# Binding around an arginine on a bacterial SprT-like protein

One arginine on this target does two jobs: its long side chain gives a binder helix something to rest against, while its charged tip pairs with an aspartate. It belongs to a bacterial SprT-like domain-containing protein, and its partner here is a 66-residue minibinder.

Target sequence: MSHNILITNLANHVFKILKQSKLFFRPMQRQKPVPKSARNFRLAYTNLKTGLICIDILTPRKRQPKKPSAVLRIIAHEIAHHQKPPYKQRFRGRIINRQHYPKFYKQVNKNIEKIKKDSLLGQYFK

Starting binder sequence: QEDDFTDEEVVELLEEANREPDQFVLFPSPAAYERAYRILGYSEEDVRLYREFIRAYLRDLGEDDQ

Predicted structure:
Amino acid sequence: MSHNILITNLANHVFKILKQSKLFFRPMQRQKPVPKSARNFRLAYTNLKTGLICIDILTPRKRQPKKPSAVLRIIAHEIAHHQKPPYKQRFRGRIINRQHYPKFYKQVNKNIEKIKKDSLLGQYFK
Amino acid sequence: QEDDFTDEEVVELLEEANREPDQFVLFPSPAAYERAYRILGYSEEDVRLYREFIRAYLRDLGEDDQ
């Protein structure tokens, strides 16, 4: 089974156990390794309007298949953006887009715990 | 080695990463993001939860790509 097919099947199973019927998965199309000099790069993104969850399923620099557990953690993280959406707040003269706040990461952890307890998905966390 | 950011630089990197609901893995380390979180008024609990997630992800990603 190809890595793409495997990860796609795992993502669809996560959507099922977390009851996310409107979300769908696509692998991110990154053509080249991320250089060591890069200051940032995208691991994943989600579209809150369409339900797209897009994840880079290969390692950033060596372009090897990511371990399923690493991908599952990112899936859990991106789903949490739909469960605990970003909000804007004024703080010390700035308008801050807060998306990684305490309830968000508590939701990420809840999603990961459900994944770990699933009989199929949990085996990737041994 | 460009992993030594100023406070302004780490805040700019975090604000860019937060423009859309996505996640960036930056070079240098996750510690730069923790510093940005504190500057922007996140609590120590927020920083701990972020750190715990990133550490687990990086462990699963593997040492060879770090």

That arginine is the target's Arg73, met by Phe53, Ala56 and Asp60 of the binder's third helix. Elsewhere, a short binder strand lies beside a target strand, and the binder's first two helices reach the target stretch from Arg94 to His100.

All structures and binding effects described here come from computational prediction, not laboratory measurement. Each candidate carries one or more replacements and is compared with its parent, the best design up to that point.

## The approach to the strand and the chain ends

The combination p.Glu15Arg + p.Asp22Ser + p.Asp65Glu leaves the binder's predicted hold on the target about as it was. In the loop before the binder's strand, Asp22 only brushes the target, whereas Ser22 makes backbone hydrogen bonds to target Thr46 and Gln99 and rests against Leu48 and His81. In the first helix, however, Arg15 turns a salt bridge with target Arg94 into a meeting of like charges. Glu65 keeps most of the binder tail's contacts. Gains and losses may cancel, and the starting design remains the parent.

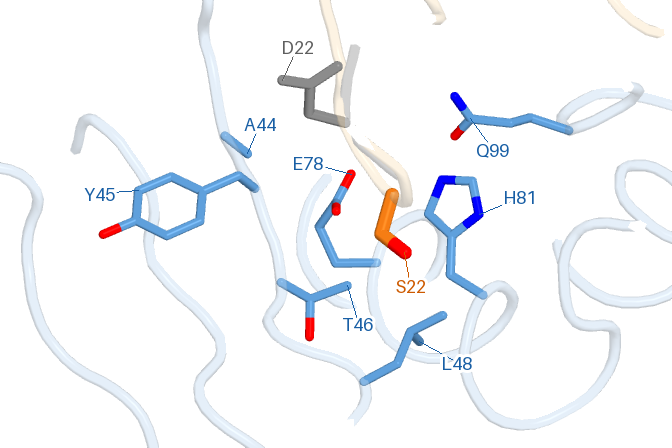
The p.Asp22Ser site, with the old side chain in gray, the new one in orange and target residues including Thr46, Leu48, His81 and Gln99 in blue. Dashes in these pictures mark polar contacts in a single prediction; only those that persist from model to model count as bonds in the text.

In terms of predicted binding, p.Pro21His + p.Gln23Tyr + p.Tyr57Phe is neither a gain nor a loss. Binder position 21 moves its contact from target Leu48 to Asn47, and the larger Tyr23 on the strand reaches target Arg42 and Tyr45. In the third helix, Phe57 preserves the ring's packing but lacks the hydroxyl to bond with target Lys66. Binder Asn18 and Glu20 also give up hydrogen bonds to target Gln99, perhaps offsetting the added packing. The parent stays.

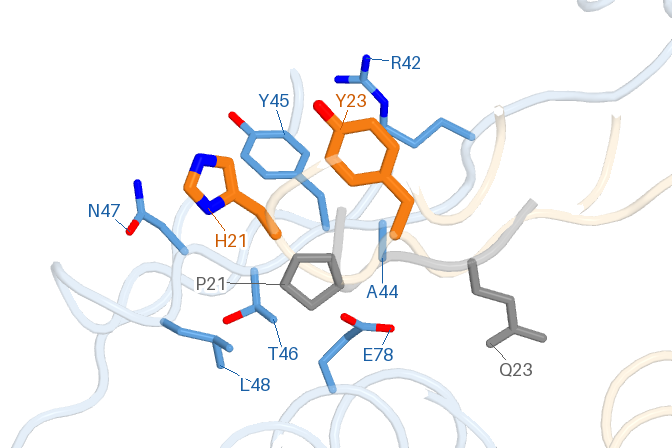
The p.Gln23Tyr and p.Pro21His sites beside target Arg42, Tyr45, Asn47 and Leu48.

The prediction for p.Glu2Lys reads affinity-neutral. Neither glutamate nor lysine finds a lasting partner from the binder's N-terminal loop, which probably explains why reversing the charge matters so little. Distant binder Asp65 loses some contact with target Thr59 and Lys62 at no evident cost. The replacement is not kept.

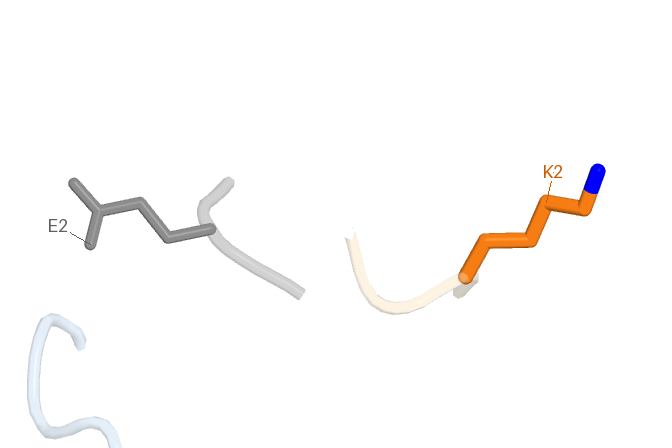
The p.Glu2Lys site, with the old binder laid onto the new pose and no target residue near enough to draw.

The p.Glu2Gln variant brings no gain and no loss in modelled binding. Uncharged glutamine also makes no stable contact, so negative, positive and neutral side chains all fare alike here. Glu2 stays.

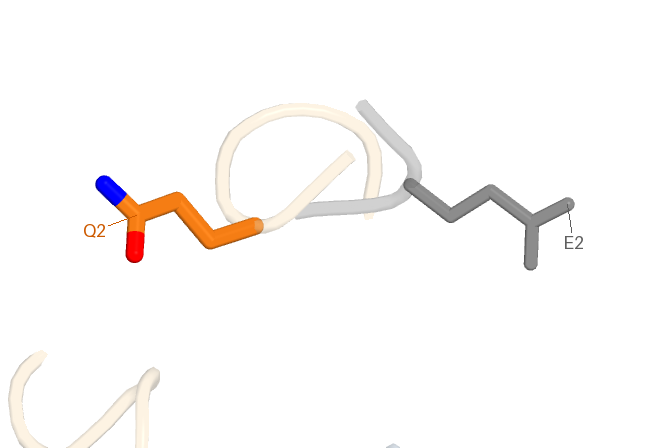
The p.Glu2Gln site, with the old binder superimposed on the new pose and the target too distant to appear.

## The third helix's first turn and the loops flanking the strand

Introduced into this binder, p.Asp46Ser is a predicted improvement for binding. Both side chains sit against target Pro102 from the beginning of the third helix, so the differences lie elsewhere. Binder Tyr37 now packs against target His100, binder Tyr42 bonds to the backbone of target Gln99, and binder Val25 meets target Arg42, although binder Leu40 slips off target Ile96. A smaller, uncharged residue may let this region settle more comfortably against the target loop. Ser46 is carried forward in the new parent.

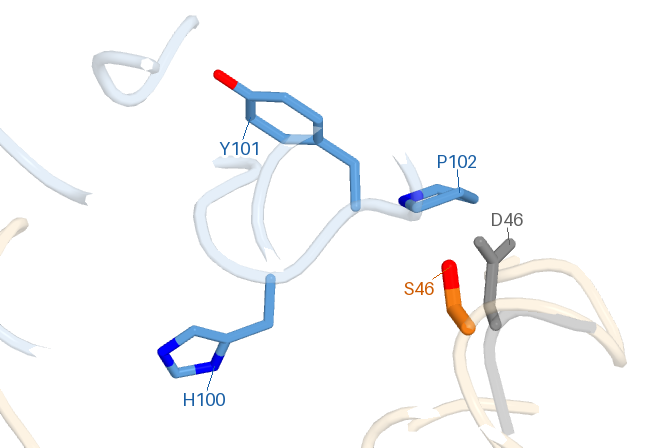
The p.Asp46Ser site next to target His100, Tyr101 and Pro102.

With p.Pro28Leu, the computed grip on the target stays much like the parent's. Just after the binder's strand, proline leans on target Arg39, and leucine does the same. Either nonpolar side chain seems adequate against the arginine's long stem, suggesting that proline's rigid ring is not essential. Pro28 is retained.

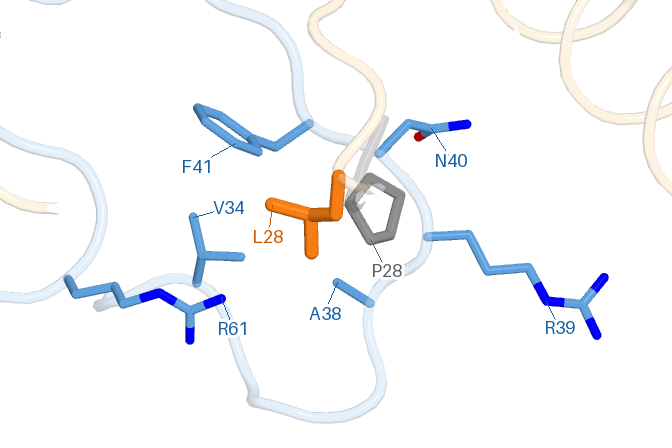
The p.Pro28Leu site with target Ala38, Arg39, Asn40 and Phe41.

For predicted binding, p.Asp22Gly is an improvement over the parent. In this parent, Asp22 already touches target Thr46 and pairs with its backbone. Glycine gives up the packing, keeps the pairing and adds a backbone hydrogen bond to target Gln99, as does neighboring binder Gln23. Some contacts with target Lys62 and Lys66 fade at the far end. Glycine can adopt backbone angles that other residues find costly, which may help this loop fit between Thr46 and Gln99. Gly22 joins Ser46 in the parent.

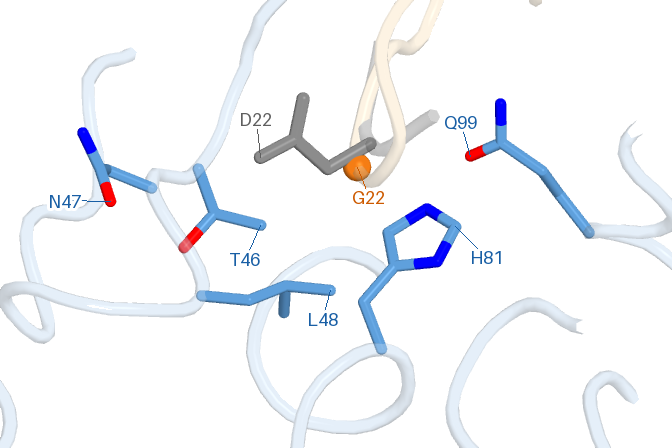
The p.Asp22Gly site among target Thr46, Leu48, His81 and Gln99.

## The helix faces and the paired strand

The set p.Phe5Gln + p.Leu40Phe + p.Leu61Met is computed to be affinity-reducing. Polar Gln5 scarcely reaches target Arg39, where the binder's N-terminal loop previously laid an aromatic ring. Phe40, in the second helix, preserves leucine's contacts with target Ile96 and Arg98. Met61, in the third, keeps target Pro60 and Lys66 but loses Thr59. Contacts with target Gln99 and Arg61 also thin out. Lost packing is a plausible cause, but no single replacement can be blamed, and none is kept.

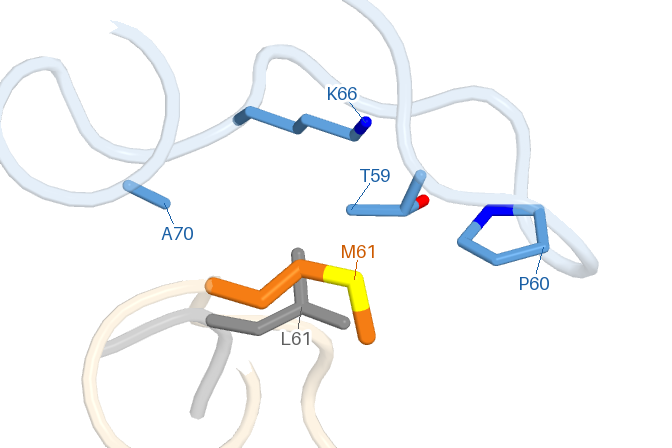
The p.Leu61Met site with target Thr59, Pro60, Lys66 and Ala70.

The p.Tyr37Met variant comes out level with the parent in predicted binding. Tyr37, on the binder's second helix, both packs against and hydrogen-bonds to target His100, while methionine merely grazes it. Binder Gln23 and the tail lose contacts too. The contacts do not explain why these losses cost so little, and the parent is unchanged.

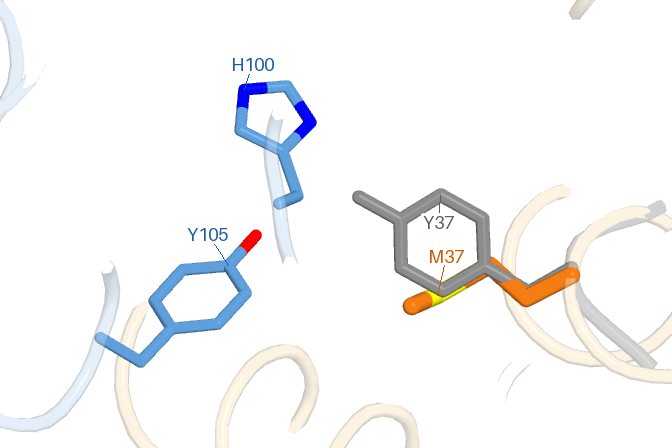
The p.Tyr37Met site near target His100 and Tyr105.

Placed in the parent, p.Glu8Trp + p.Pro21Leu + p.Ala56Glu is a setback for modelled binding. Trp8 removes a salt bridge from the first helix to target Arg94, though binder Glu12 supplies another. Binder Leu21 keeps target Pro86 and adds Gln99, and binder Glu56 gains a salt bridge with target Arg73. Meanwhile, binder Asn18 loses its hydrogen bonds to target Asn97 and Gln99. Leucine may be crowding Asn18 out, but the three effects cannot be separated. The set is discarded despite its new salt bridges.

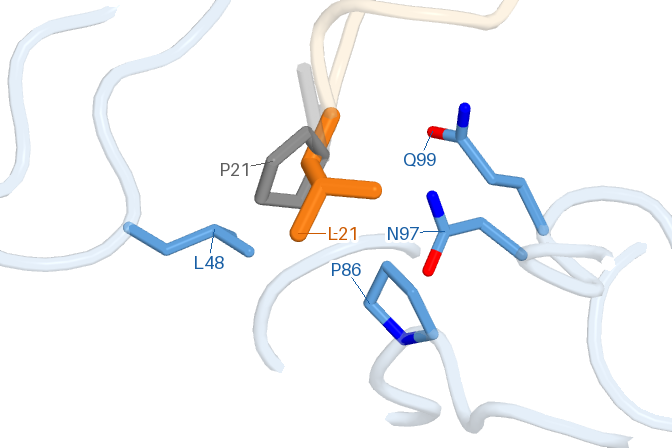
The p.Pro21Leu site with target Leu48, Pro86, Asn97 and Gln99.

The combination p.Phe5Leu + p.Leu26Ala + p.Tyr37Met leaves the predicted hold tighter than the parent's. Binder Leu5 still covers target Arg39. On the binder's strand, Ala26 retains leucine's backbone pairing with target Phe41 and its packing against Phe41 and Leu43. Met37 again largely lets go of target His100, but binder Phe24 now touches that histidine. Some contacts with target Gln99 and Arg42 disappear.

Smaller side chains may allow the strand to seat better. Because p.Tyr37Met alone is neutral in the same parent, the gain probably needs at least one of the other replacements, though neither is tested alone. All three are carried forward.

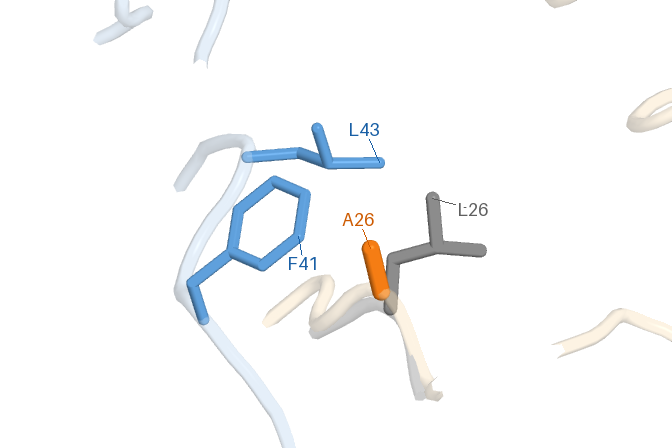
The p.Leu26Ala site against target Phe41 and Leu43.

## The Thr46, Arg39 and Pro60 patches of the target

In binding terms, p.Gly22Ser is a predicted step backward from the parent. Serine maintains the backbone pairing with target Thr46 but loses the bond to Gln99, which binder Asn18 now engages through its backbone. Binder Asp60 also stops packing against target Arg73. Serine does reach Gln99 in the first candidate, so that bond is not exclusive to glycine. More likely, the present loop simply fits best with no side chain here. Gly22 stays.

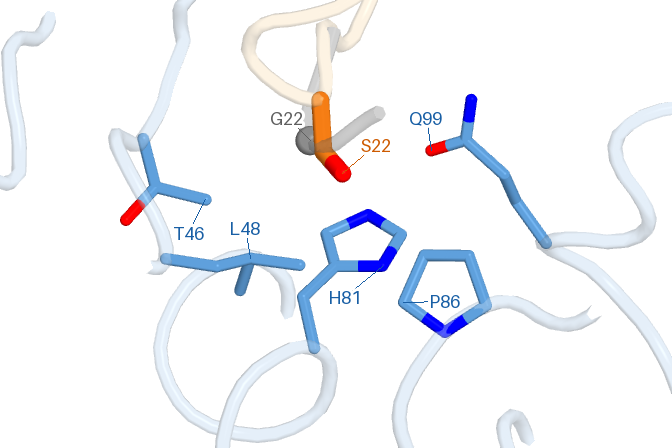
The p.Gly22Ser site among target Thr46, Leu48, His81, Pro86 and Gln99.

The computed verdict on p.Glu9Gln is affinity-neutral. This position on the binder's first helix only skims target Arg39, as either acid or amide. With no salt bridge to break, removing the charge apparently changes little, and the parent keeps Glu9.

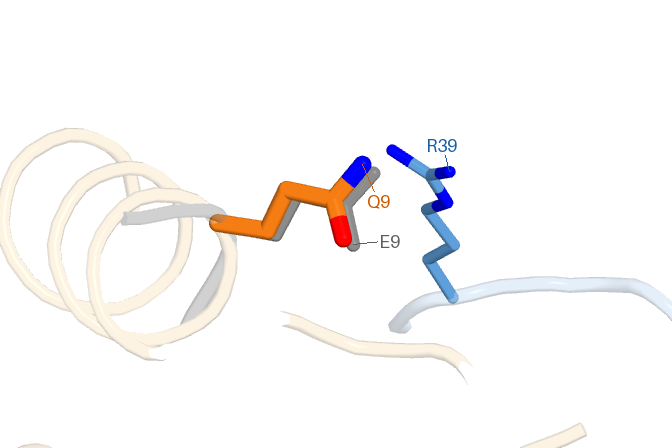
The p.Glu9Gln site near target Arg39.

The p.Pro28Gly variant is one to drop, as it is expected to bind the target worse. Glycine exchanges packing against target Arg39 for a backbone hydrogen bond with it. Binder Phe27 gains contact with target Asn40, while binder Phe24 leaves target His100. Since leucine is tolerated here in an earlier parent, the likely problem is having no side chain at all, which removes packing and may make the loop too mobile.

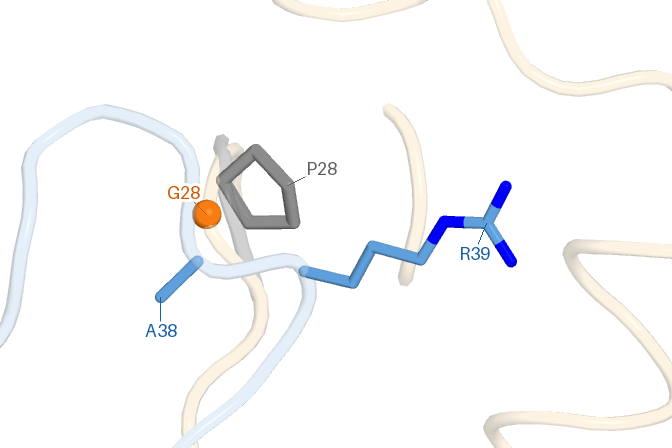
The p.Pro28Gly site beside target Ala38 and Arg39.

Introduced at the end of the binder's third helix, p.Leu61Arg is a neutral change for predicted binding. Arginine loses target Thr59 but still lies against Pro60 and Lys66, presumably using its hydrocarbon stem as a stand-in for leucine. Methionine loses the same contact, so that loss alone is unlikely to explain the earlier setback involving Met61. Leu61 remains.

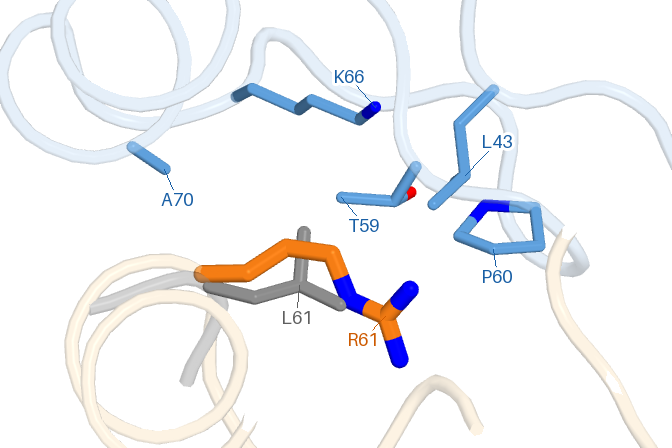
The p.Leu61Arg site with target Thr59, Pro60 and Lys66.

The combination p.Pro21Thr + p.Gly22Ile + p.Leu61Tyr leaves the modelled hold looser than the parent's. Binder Thr21 trades target Leu48 and Pro86 for Tyr45, while binder Ile22 takes over those contacts and adds target His81. Tyr61 keeps leucine's partners. Despite a new backbone bond from binder Glu20 to target Leu48, binder Asn18 loses its bonds to target Asn97 and Gln99, and binder Leu13 leaves target Arg39. Branched side chains may reshape the loop at Asn18's expense, though no replacement is isolated. The parent stands.

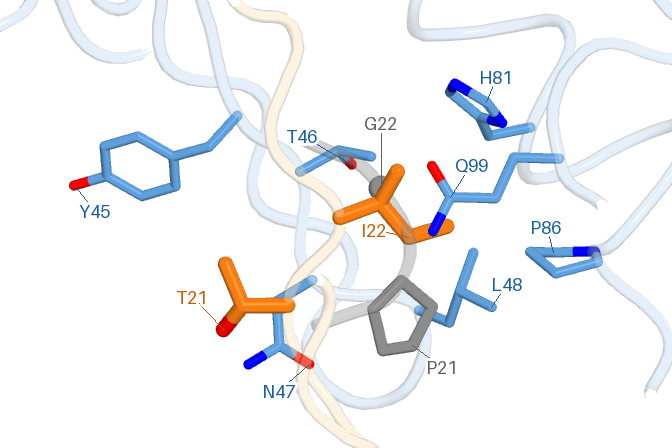
The p.Gly22Ile and p.Pro21Thr sites with target Tyr45, Thr46, Leu48, His81 and Pro86.

## The whole interface

The best design overall is p.Phe5Leu + p.Asp22Gly + p.Leu26Ala + p.Tyr37Met + p.Asp46Ser. Its predicted binding ranks far above the start's, and its interface is modelled with confidence.

Final binder sequence: QEDDLTDEEVVELLEEANREPGQFVAFPSPAAYERAMRILGYSEESVRLYREFIRAYLRDLGEDDQ

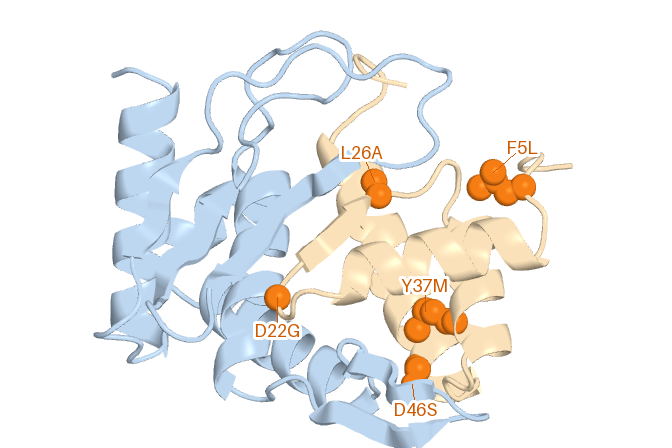
The whole final complex, with the target in pale blue, the binder in pale orange and side chains that differ from the start as orange spheres.

The predictions favor a binder that combines helix packing with backbone pairing. On its third helix, aromatic Phe53 sits among target Arg73, Ile74, His77, Tyr105, Val108 and Ile112, and a ring at position 57 covers target Leu43, Ala70 and Ile74. Acidic Asp60 and Glu45 pair with target Arg73 and Lys106. On the binder's strand, Phe24 and Ala26 bond to the backbone of target Phe41, Leu43 and Ala44. Of these binder positions, only 26 and 57 are varied, so the case for the others rests on modelled contacts.

Around that core, the favored binder has glycine at 22, a small uncharged serine at 46, and nonpolar side chains at 5 and 28 against target Arg39. Leu5, Ala26 and Met37 are favored as a group. Positions 2 and 9 tolerate the charge changes tried, and 61 accepts arginine as well as leucine.

The predictions argue against a side chain at binder position 22 and against glycine at 28. More tentatively, they disfavor adding contacts at the cost of the hydrogen bonds that tie binder Asn18 to target Asn97 and Gln99.